Designing an antibody Fv against a MarR-type protein

A helix-borne glutamate, ringed by heavy-chain side chains, was the most distinctive residue of the site on this target, an HTH marR-type domain-containing protein from the Terrabacteria group. Every structure and binding effect described here was computed, and none was measured.

Target sequence: MERNLSLNLHVLTARLDRAADRILRTEHNVSYSRFVALTMVGELGASTQRTLAEYLGVTEPSVSRMTAVLASDGLLDVQPDPVGGNRRRLSLTDEGKRLVATIQQSLEDRLAGLVARSGVPYDEYAEHTARLLSTFDRLEQEAGR

Starting Fv: VH: EVQLVESGGGLIQPGGSLRLSCVVSGFSIGWKAMSWIRQAPGKGLEWVSVIVIGSKTYYADSVKGRFTISRDSSQNTLYLQMNSLRAEDTAVYYCARLVNEENAWGQGTLVTVSS VL: DIQMTQSPSPLSASVGDRVTITCQASQDISLNLNWYQQKPGKAPKLLIHDASKRQAGVPSRFSGSGSGTDFTFTISSLQPEDIATYYCQQNETATVTFGGGTKVEIK

Predicted complex (target, then binder):
Amino acid sequence: MERNLSLNLHVLTARLDRAADRILRTEHNVSYSRFVALTMVGELGASTQRTLAEYLGVTEPSVSRMTAVLASDGLLDVQPDPVGGNRRRLSLTDEGKRLVATIQQSLEDRLAGLVARSGVPYDEYAEHTARLLSTFDRLEQEAGR
Amino acid sequence: EVQLVESGGGLIQPGGSLRLSCVVSGFSIGWKAMSWIRQAPGKGLEWVSVIVIGSKTYYADSVKGRFTISRDSSQNTLYLQMNSLRAEDTAVYYCARLVNEENAWGQGTLVTVSS
Amino acid sequence: DIQMTQSPSPLSASVGDRVTITCQASQDISLNLNWYQQKPGKAPKLLIHDASKRQAGVPSRFSGSGSGTDFTFTISSLQPEDIATYYCQQNETATVTFGGGTKVEIK
Repeated sequence: MERNLSLNLHVLTARLDRAADRILRTEHNVSYSRFVALTMVGELGASTQRTLAEYLGVTEPSVSRMTAVLASDGLLDVQPDPVGGNRRRLSLTDEGKRLVATIQQSLEDRLAGLVARSGVPYDEYAEHTARLLSTFDRLEQEAGR
Repeated sequence: EVQLVESGGGLIQPGGSLRLSCVVSGFSIGWKAMSWIRQAPGKGLEWVSVIVIGSKTYYADSVKGRFTISRDSSQNTLYLQMNSLRAEDTAVYYCARLVNEENAWGQGTLVTVSS
Repeated sequence: DIQMTQSPSPLSASVGDRVTITCQASQDISLNLNWYQQKPGKAPKLLIHDASKRQAGVPSRFSGSGSGTDFTFTISSLQPEDIATYYCQQNETATVTFGGGTKVEIK
């Protein structure tokens, strides 16, 4: 058994992301990365391609291609920005909102099932991961002086 | 119907700690952006904190290092842990969902920081 | 942080008057500007989102306009029940900010 916590966390996260991506492509015809993008638009007001690129940590040309596909699929509205230039405003369609909600519930249920089958105490594990994330937030705030 | 119900407010001495709770019904908060906003008596609205997807958190400069936002998706409850409280933290604290058509606020809970 | 400057504050008007409140952002926020109404002792209520879109059930006398850095909220004919404090709020970023508020009173 490997006790390398750092490696195990990276491998677990990568495997969870791949499993989610396969499920989403099979059942909903959307990649995991596109689902995350839809969620950012809906939850954070990521209403421009630049803001969405910042939240996703990817380039603006990559976001431009992604939003074009999502609009073609009827999940995202892309409209000219009245301020001008070549800027676009992003919002979810009603179908996009429903899809995001459905996927979120499905992923929550599947993770809960994985944790239950593993014998890992869900509440303890959730608390530990939240504590680690909170520590990251605190350290980033201190470094961002 | 959507409801947000805050609790945990009260009178506390400077330097003390309180934990606010917000029980949400009508939607699941697990993937939703959820915020705390406060309003000092007779003053305007001040954003305090938000928790977003991936449990990433953001804080107003006035509370960084002292306040911690968190949530428990299994109980559909949002929390605000407030440490090292100061007199200027005296306010009504609102739990809120600020996303446009889903906009919803609780009734608020009063925190009074006084000797 | 994006600062929001709101004027006038306060504002007195008569029933039936057109009331205009302005809000200026410290940087370009496109259309990411909301307007709230708050009555004493109550939580704020969202009236207008995305600069000009009325929430369901909001009377048509309430309207908003503007883009970029300059935004306007208008009550076309002030009613007694419109006595409240009005706030603008930007949501261009996750770290939202509010204007200082405009208390609307009857003369």

Binder residues carry H: for the heavy chain or L: for the light, target residues have no prefix, and numbering is sequential along each chain. The glutamate was E43. At the start, the heavy chain lay mainly against the target's helices, while the light chain reached the loop and strand bearing D81, P82, R87 and R89. Each trial made one swap in the parent, the best design up to that point, and was judged against it.

1. W to I at position H:31 had a negative predicted effect. The tryptophan had rested against F35, Q104, L107 and E108, hydrogen-bonding to E108 and the Q104 backbone. Isoleucine reached only F35 and Q104, and a new contact between H:I53 and F35 did not compensate. Both the breadth of the indole and its NH donor probably mattered. The tryptophan stayed.

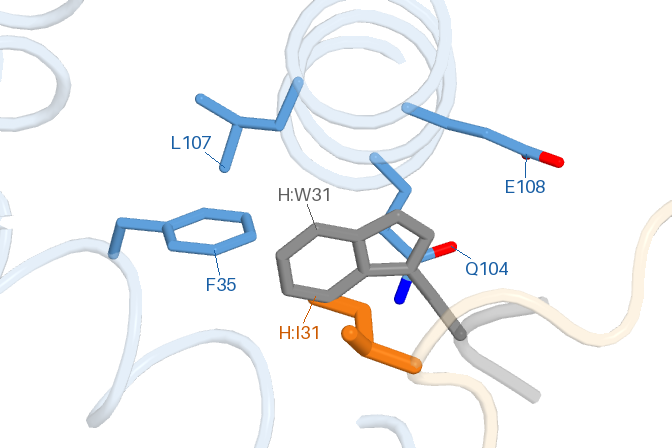
W to I at H:31 beside F35, Q104, L107 and E108, with the old side chain gray, the new one orange and target residues blue. Each close-up shows one of several predicted models, with close polar atoms joined by dashes; the description keeps to bonds found in a majority of the models.

2. With L to E at position L:31, the design was far less likely to bind, by the model. Leucine had leaned on P82 and R89, whereas the variant could not be placed reliably. A glutamate near an arginine looks attractive, but this spot seemed to call for a nonpolar surface against the proline ring and the arginine's stem.

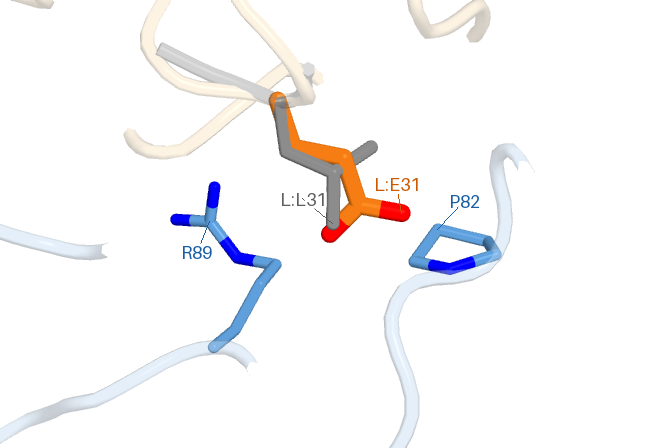
L to E at L:31, laid onto the parent's pose, with P82 and R89.

3. Swapping K to I at position H:56 made essentially no predicted difference. Lysine had only grazed D137, and isoleucine only grazed M40. Neither side chain appeared to contribute much, and the parent was kept.

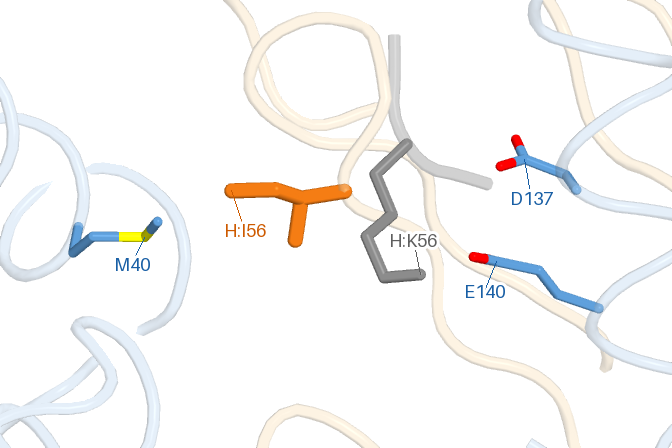
K to I at H:56, with M40, D137 and E140.

4. The predicted effect of N to D at position L:91 was negative. Both residues just brushed L44 and G45, and H:K32 even gained a hydrogen bond to Q104, so the contacts did not explain the loss. One possibility was the cost of partly burying a charge without a partner.

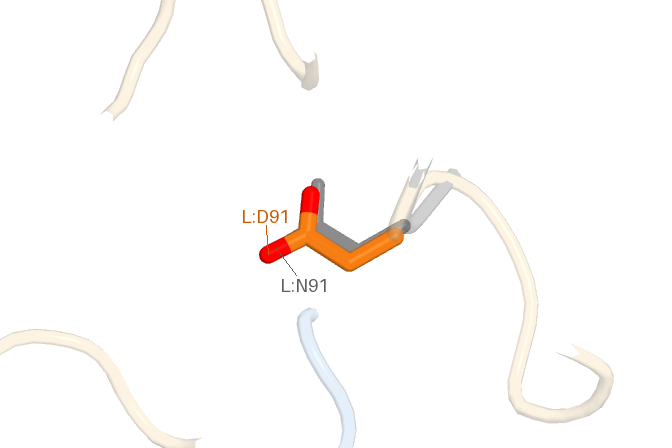
N to D at L:91, with no target residue close enough to draw.

5. E to Y at position L:92 made the design more likely to bind, by the model. Glutamate had skimmed G45, S47 and T51. Tyrosine touched T48, T51, Y55 and R87 just as lightly, while H:T57 settled against D137. A neutral ring may have suited this patch better than a charge, although such faint contacts left the reason uncertain. This variant became the parent.

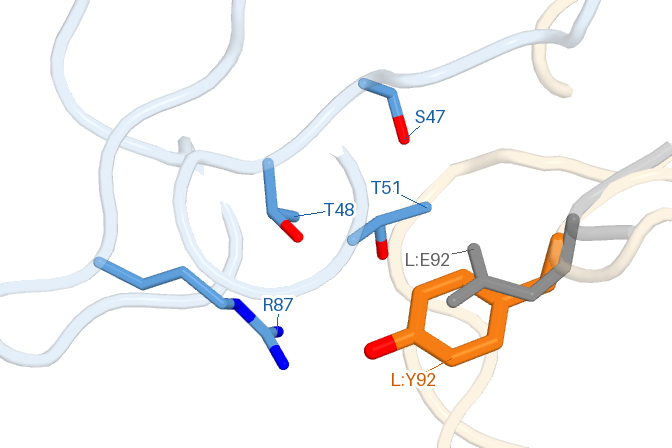
E to Y at L:92, with S47, T48, T51 and R87.

6. For E to R at position H:101, the predicted effect was negative. A salt bridge to K97 gave way to neighbouring positive charges, the likeliest cause. Elsewhere, H:W31 lost its hydrogen bond to E108, H:T57 no longer nestled against D137, and H:D72 came near the similarly charged D123.

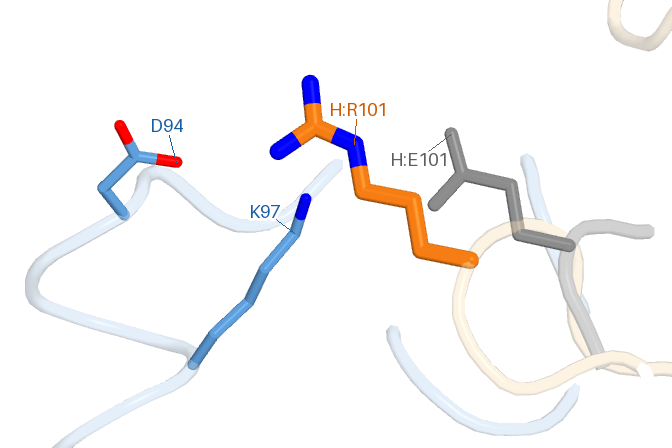
E to R at H:101, with D94 and K97.

7. W to S at position H:31 had a strongly negative predicted effect. The parent's indole had covered F35, Q104, L107 and E108, but the serine variant found no dependable binding arrangement. Presumably so small a side chain gave up even the nonpolar contact that isoleucine had preserved.

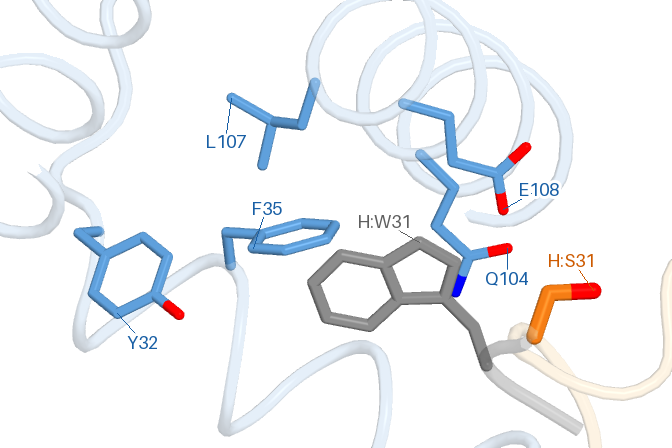
W to S at H:31, laid onto the parent's pose, with Y32, F35, Q104, L107 and E108.

8. After I to V at position H:53, the design was about as likely to bind as before, by the model. Valine sat against T39 and M40 just as isoleucine had, and H:K32 drew up against E43. The extra carbon seemed dispensable, but with no gain the isoleucine remained.

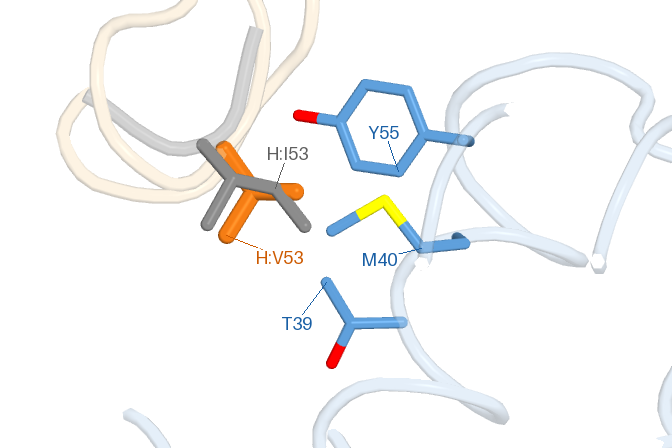
I to V at H:53, with T39, M40 and Y55.

9. R to M at position H:97 left the design less likely to bind, by the model. Arginine had formed a salt bridge with E43, whereas methionine held no consistent target contact. H:T57 also eased off D137. Although H:E102 no longer crowded E43 with its like charge, that relief apparently did not repay the lost ion pair.

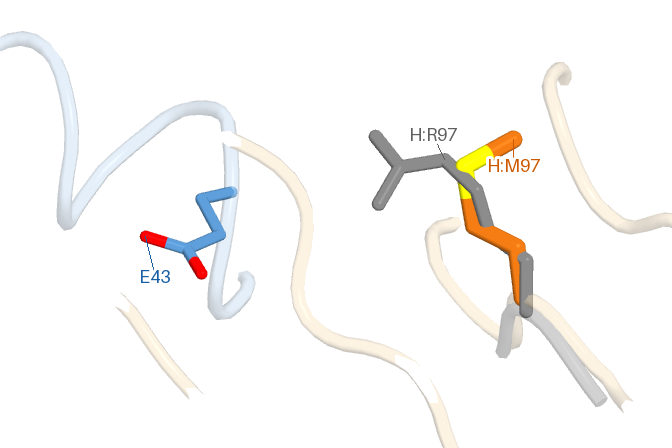
R to M at H:97, with E43.

10. The swap of W to K at position H:31 had a large negative predicted effect. In place of the indole's fit against F35, Q104, L107 and E108, there was no trustworthy pose to inspect. Lysine could in principle have paired with E108, but a flexible charged chain seemed a poor substitute for a flat ring.

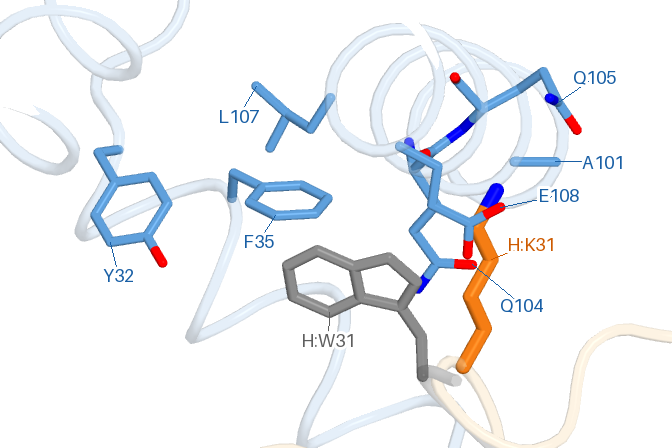
W to K at H:31, laid onto the parent's pose, with target residues including F35, Q104, L107 and E108.

11. Y to R at position L:92 made binding far less likely, by the model. Tyrosine's light touches on T48, T51, Y55 and R87 were replaced by a positive charge close to R87, suggesting repulsion. Farther away, H:D72 approached the acidic D123, and H:T57 traded its close fit against D137 for a backbone hydrogen bond. The tyrosine was retained.

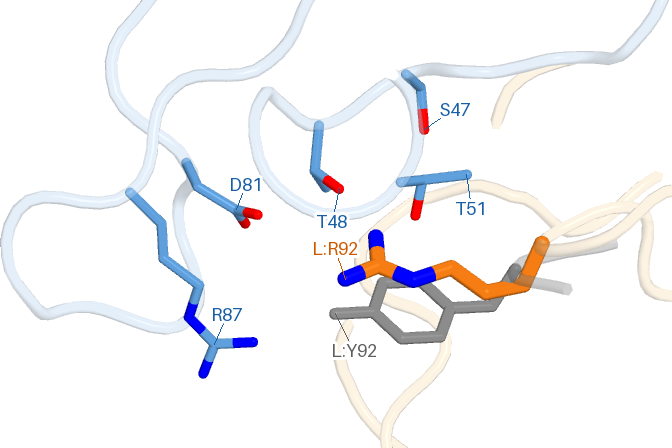
Y to R at L:92, with S47, T48, T51, D81 and R87.

12. The predicted effect of Y to K at position H:59 was roughly neutral. Tyrosine had lain against Q141 and hydrogen-bonded to it, while lysine found no lasting partner. H:T57 also lost its hold on D137, and H:S28 gained a hydrogen bond to E108. Either that bond compensated or this edge of the site counted for little. The parent stood.

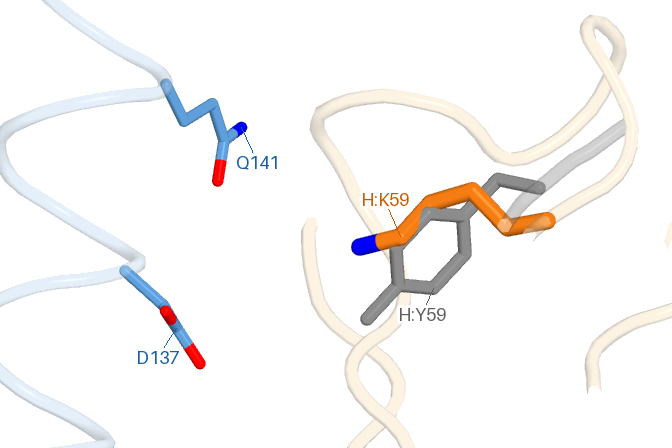
Y to K at H:59, with D137 and Q141.

13. A to F at position H:33 had a positive predicted effect. Alanine had touched E43 and made a backbone hydrogen bond to it. Phenylalanine kept both and extended onto M40 and L44, plausibly filling a nonpolar space. Around it, H:V52 gave up L44, H:Y58 met Y55, H:T57 loosened against D137, and L:N32 moved a hydrogen bond from S47 to the A46 backbone. The swap was carried forward alongside L:Y92.

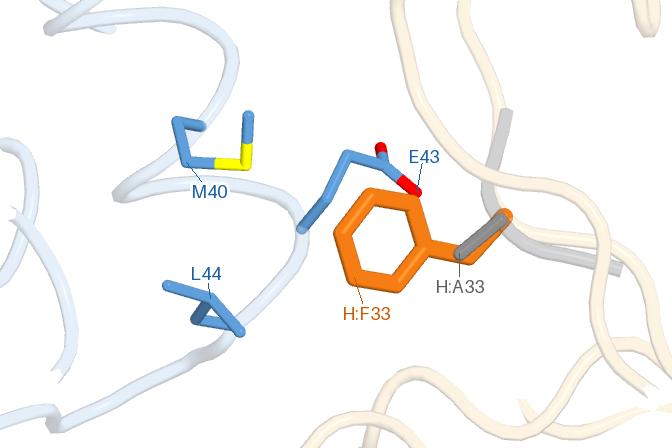
A to F at H:33, with M40, E43 and L44.

14. With F to Y at position H:33, the predicted effect was strongly negative. Tyrosine preserved the contacts with E43 and L44, backbone hydrogen bond included, but lost M40. The added hydroxyl may have been too bulky or too polar for the space, though the visible change was small for so large a drop. Phenylalanine stayed.

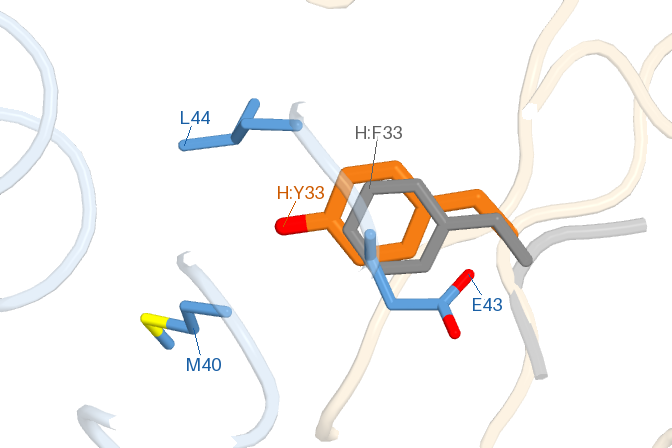
F to Y at H:33, with M40, E43 and L44.

15. T to K at position L:93 left the predicted likelihood of binding about the same. Old and new side chains alike made only glancing contact with Y55, consistent with a peripheral position. The swap was not adopted.

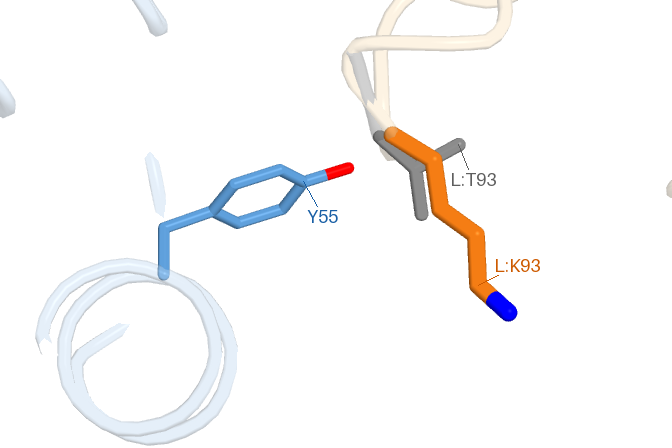
T to K at L:93, with Y55.

16. S to N at position L:30 gave a design less likely to bind, by the model. Asparagine kept serine's hydrogen bonds to D81 and R89 and also pressed against R89, so the contacts offered no explanation. The smaller serine may simply have fitted more comfortably.

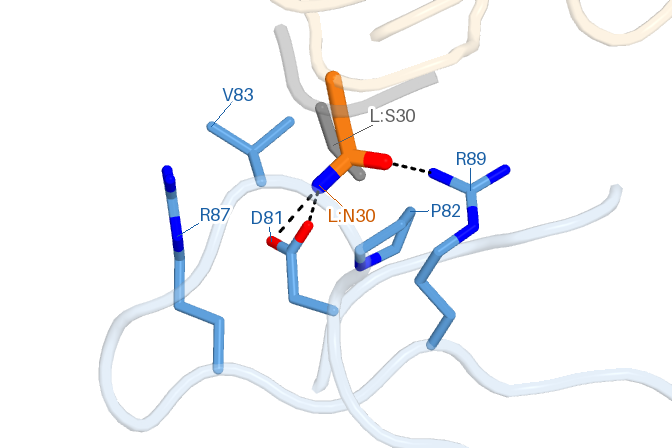
S to N at L:30, with D81, P82, V83, R87 and R89.

The best design came from trial 13 and combined E to Y at position L:92 with A to F at position H:33. By the model, it was far more likely to bind than the starting Fv, although its interface was predicted with only moderate confidence.

Final Fv: VH: EVQLVESGGGLIQPGGSLRLSCVVSGFSIGWKFMSWIRQAPGKGLEWVSVIVIGSKTYYADSVKGRFTISRDSSQNTLYLQMNSLRAEDTAVYYCARLVNEENAWGQGTLVTVSS VL: DIQMTQSPSPLSASVGDRVTITCQASQDISLNLNWYQQKPGKAPKLLIHDASKRQAGVPSRFSGSGSGTDFTFTISSLQPEDIATYYCQQNYTATVTFGGGTKVEIK

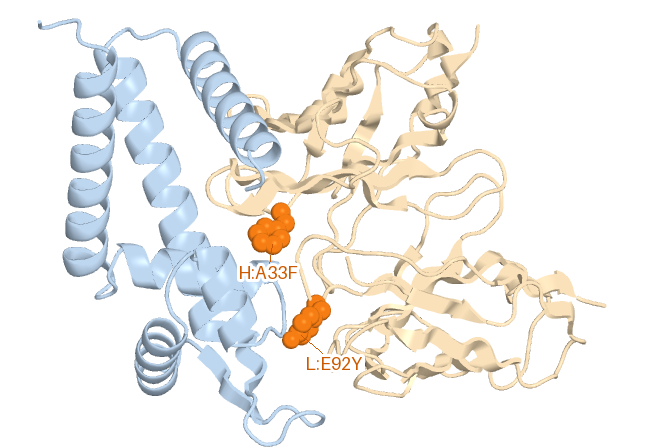
The whole final complex, with the target pale blue, the binder pale orange and the changed side chains, H:F33 and L:Y92, as orange spheres.

Against this target, the predictions favored aromatic anchors on the heavy chain. Tryptophan at H:31 spanned F35, Q104, L107 and E108, and did better than isoleucine, serine or lysine. Phenylalanine at H:33 covered M40, E43 and L44, where alanine did less well and tyrosine much less. Either isoleucine or valine served at H:53, against T39 and M40. Complementary charges were also preferred: arginine at H:97 for E43, and glutamate over arginine at H:101 near K97, although that salt bridge was not seen in the final model.

On the light chain, the predictions favored a nonpolar leucine at L:31 against P82 and R89, a small hydrogen-bonding serine at L:30 by D81 and R89, and a neutral tyrosine at L:92 against T48. They argued against acidic side chains at L:31 or L:91 and against a positive charge at L:92, beside R87. The swaps tried at H:56, H:59 and L:93 changed little, suggesting more freedom at those positions.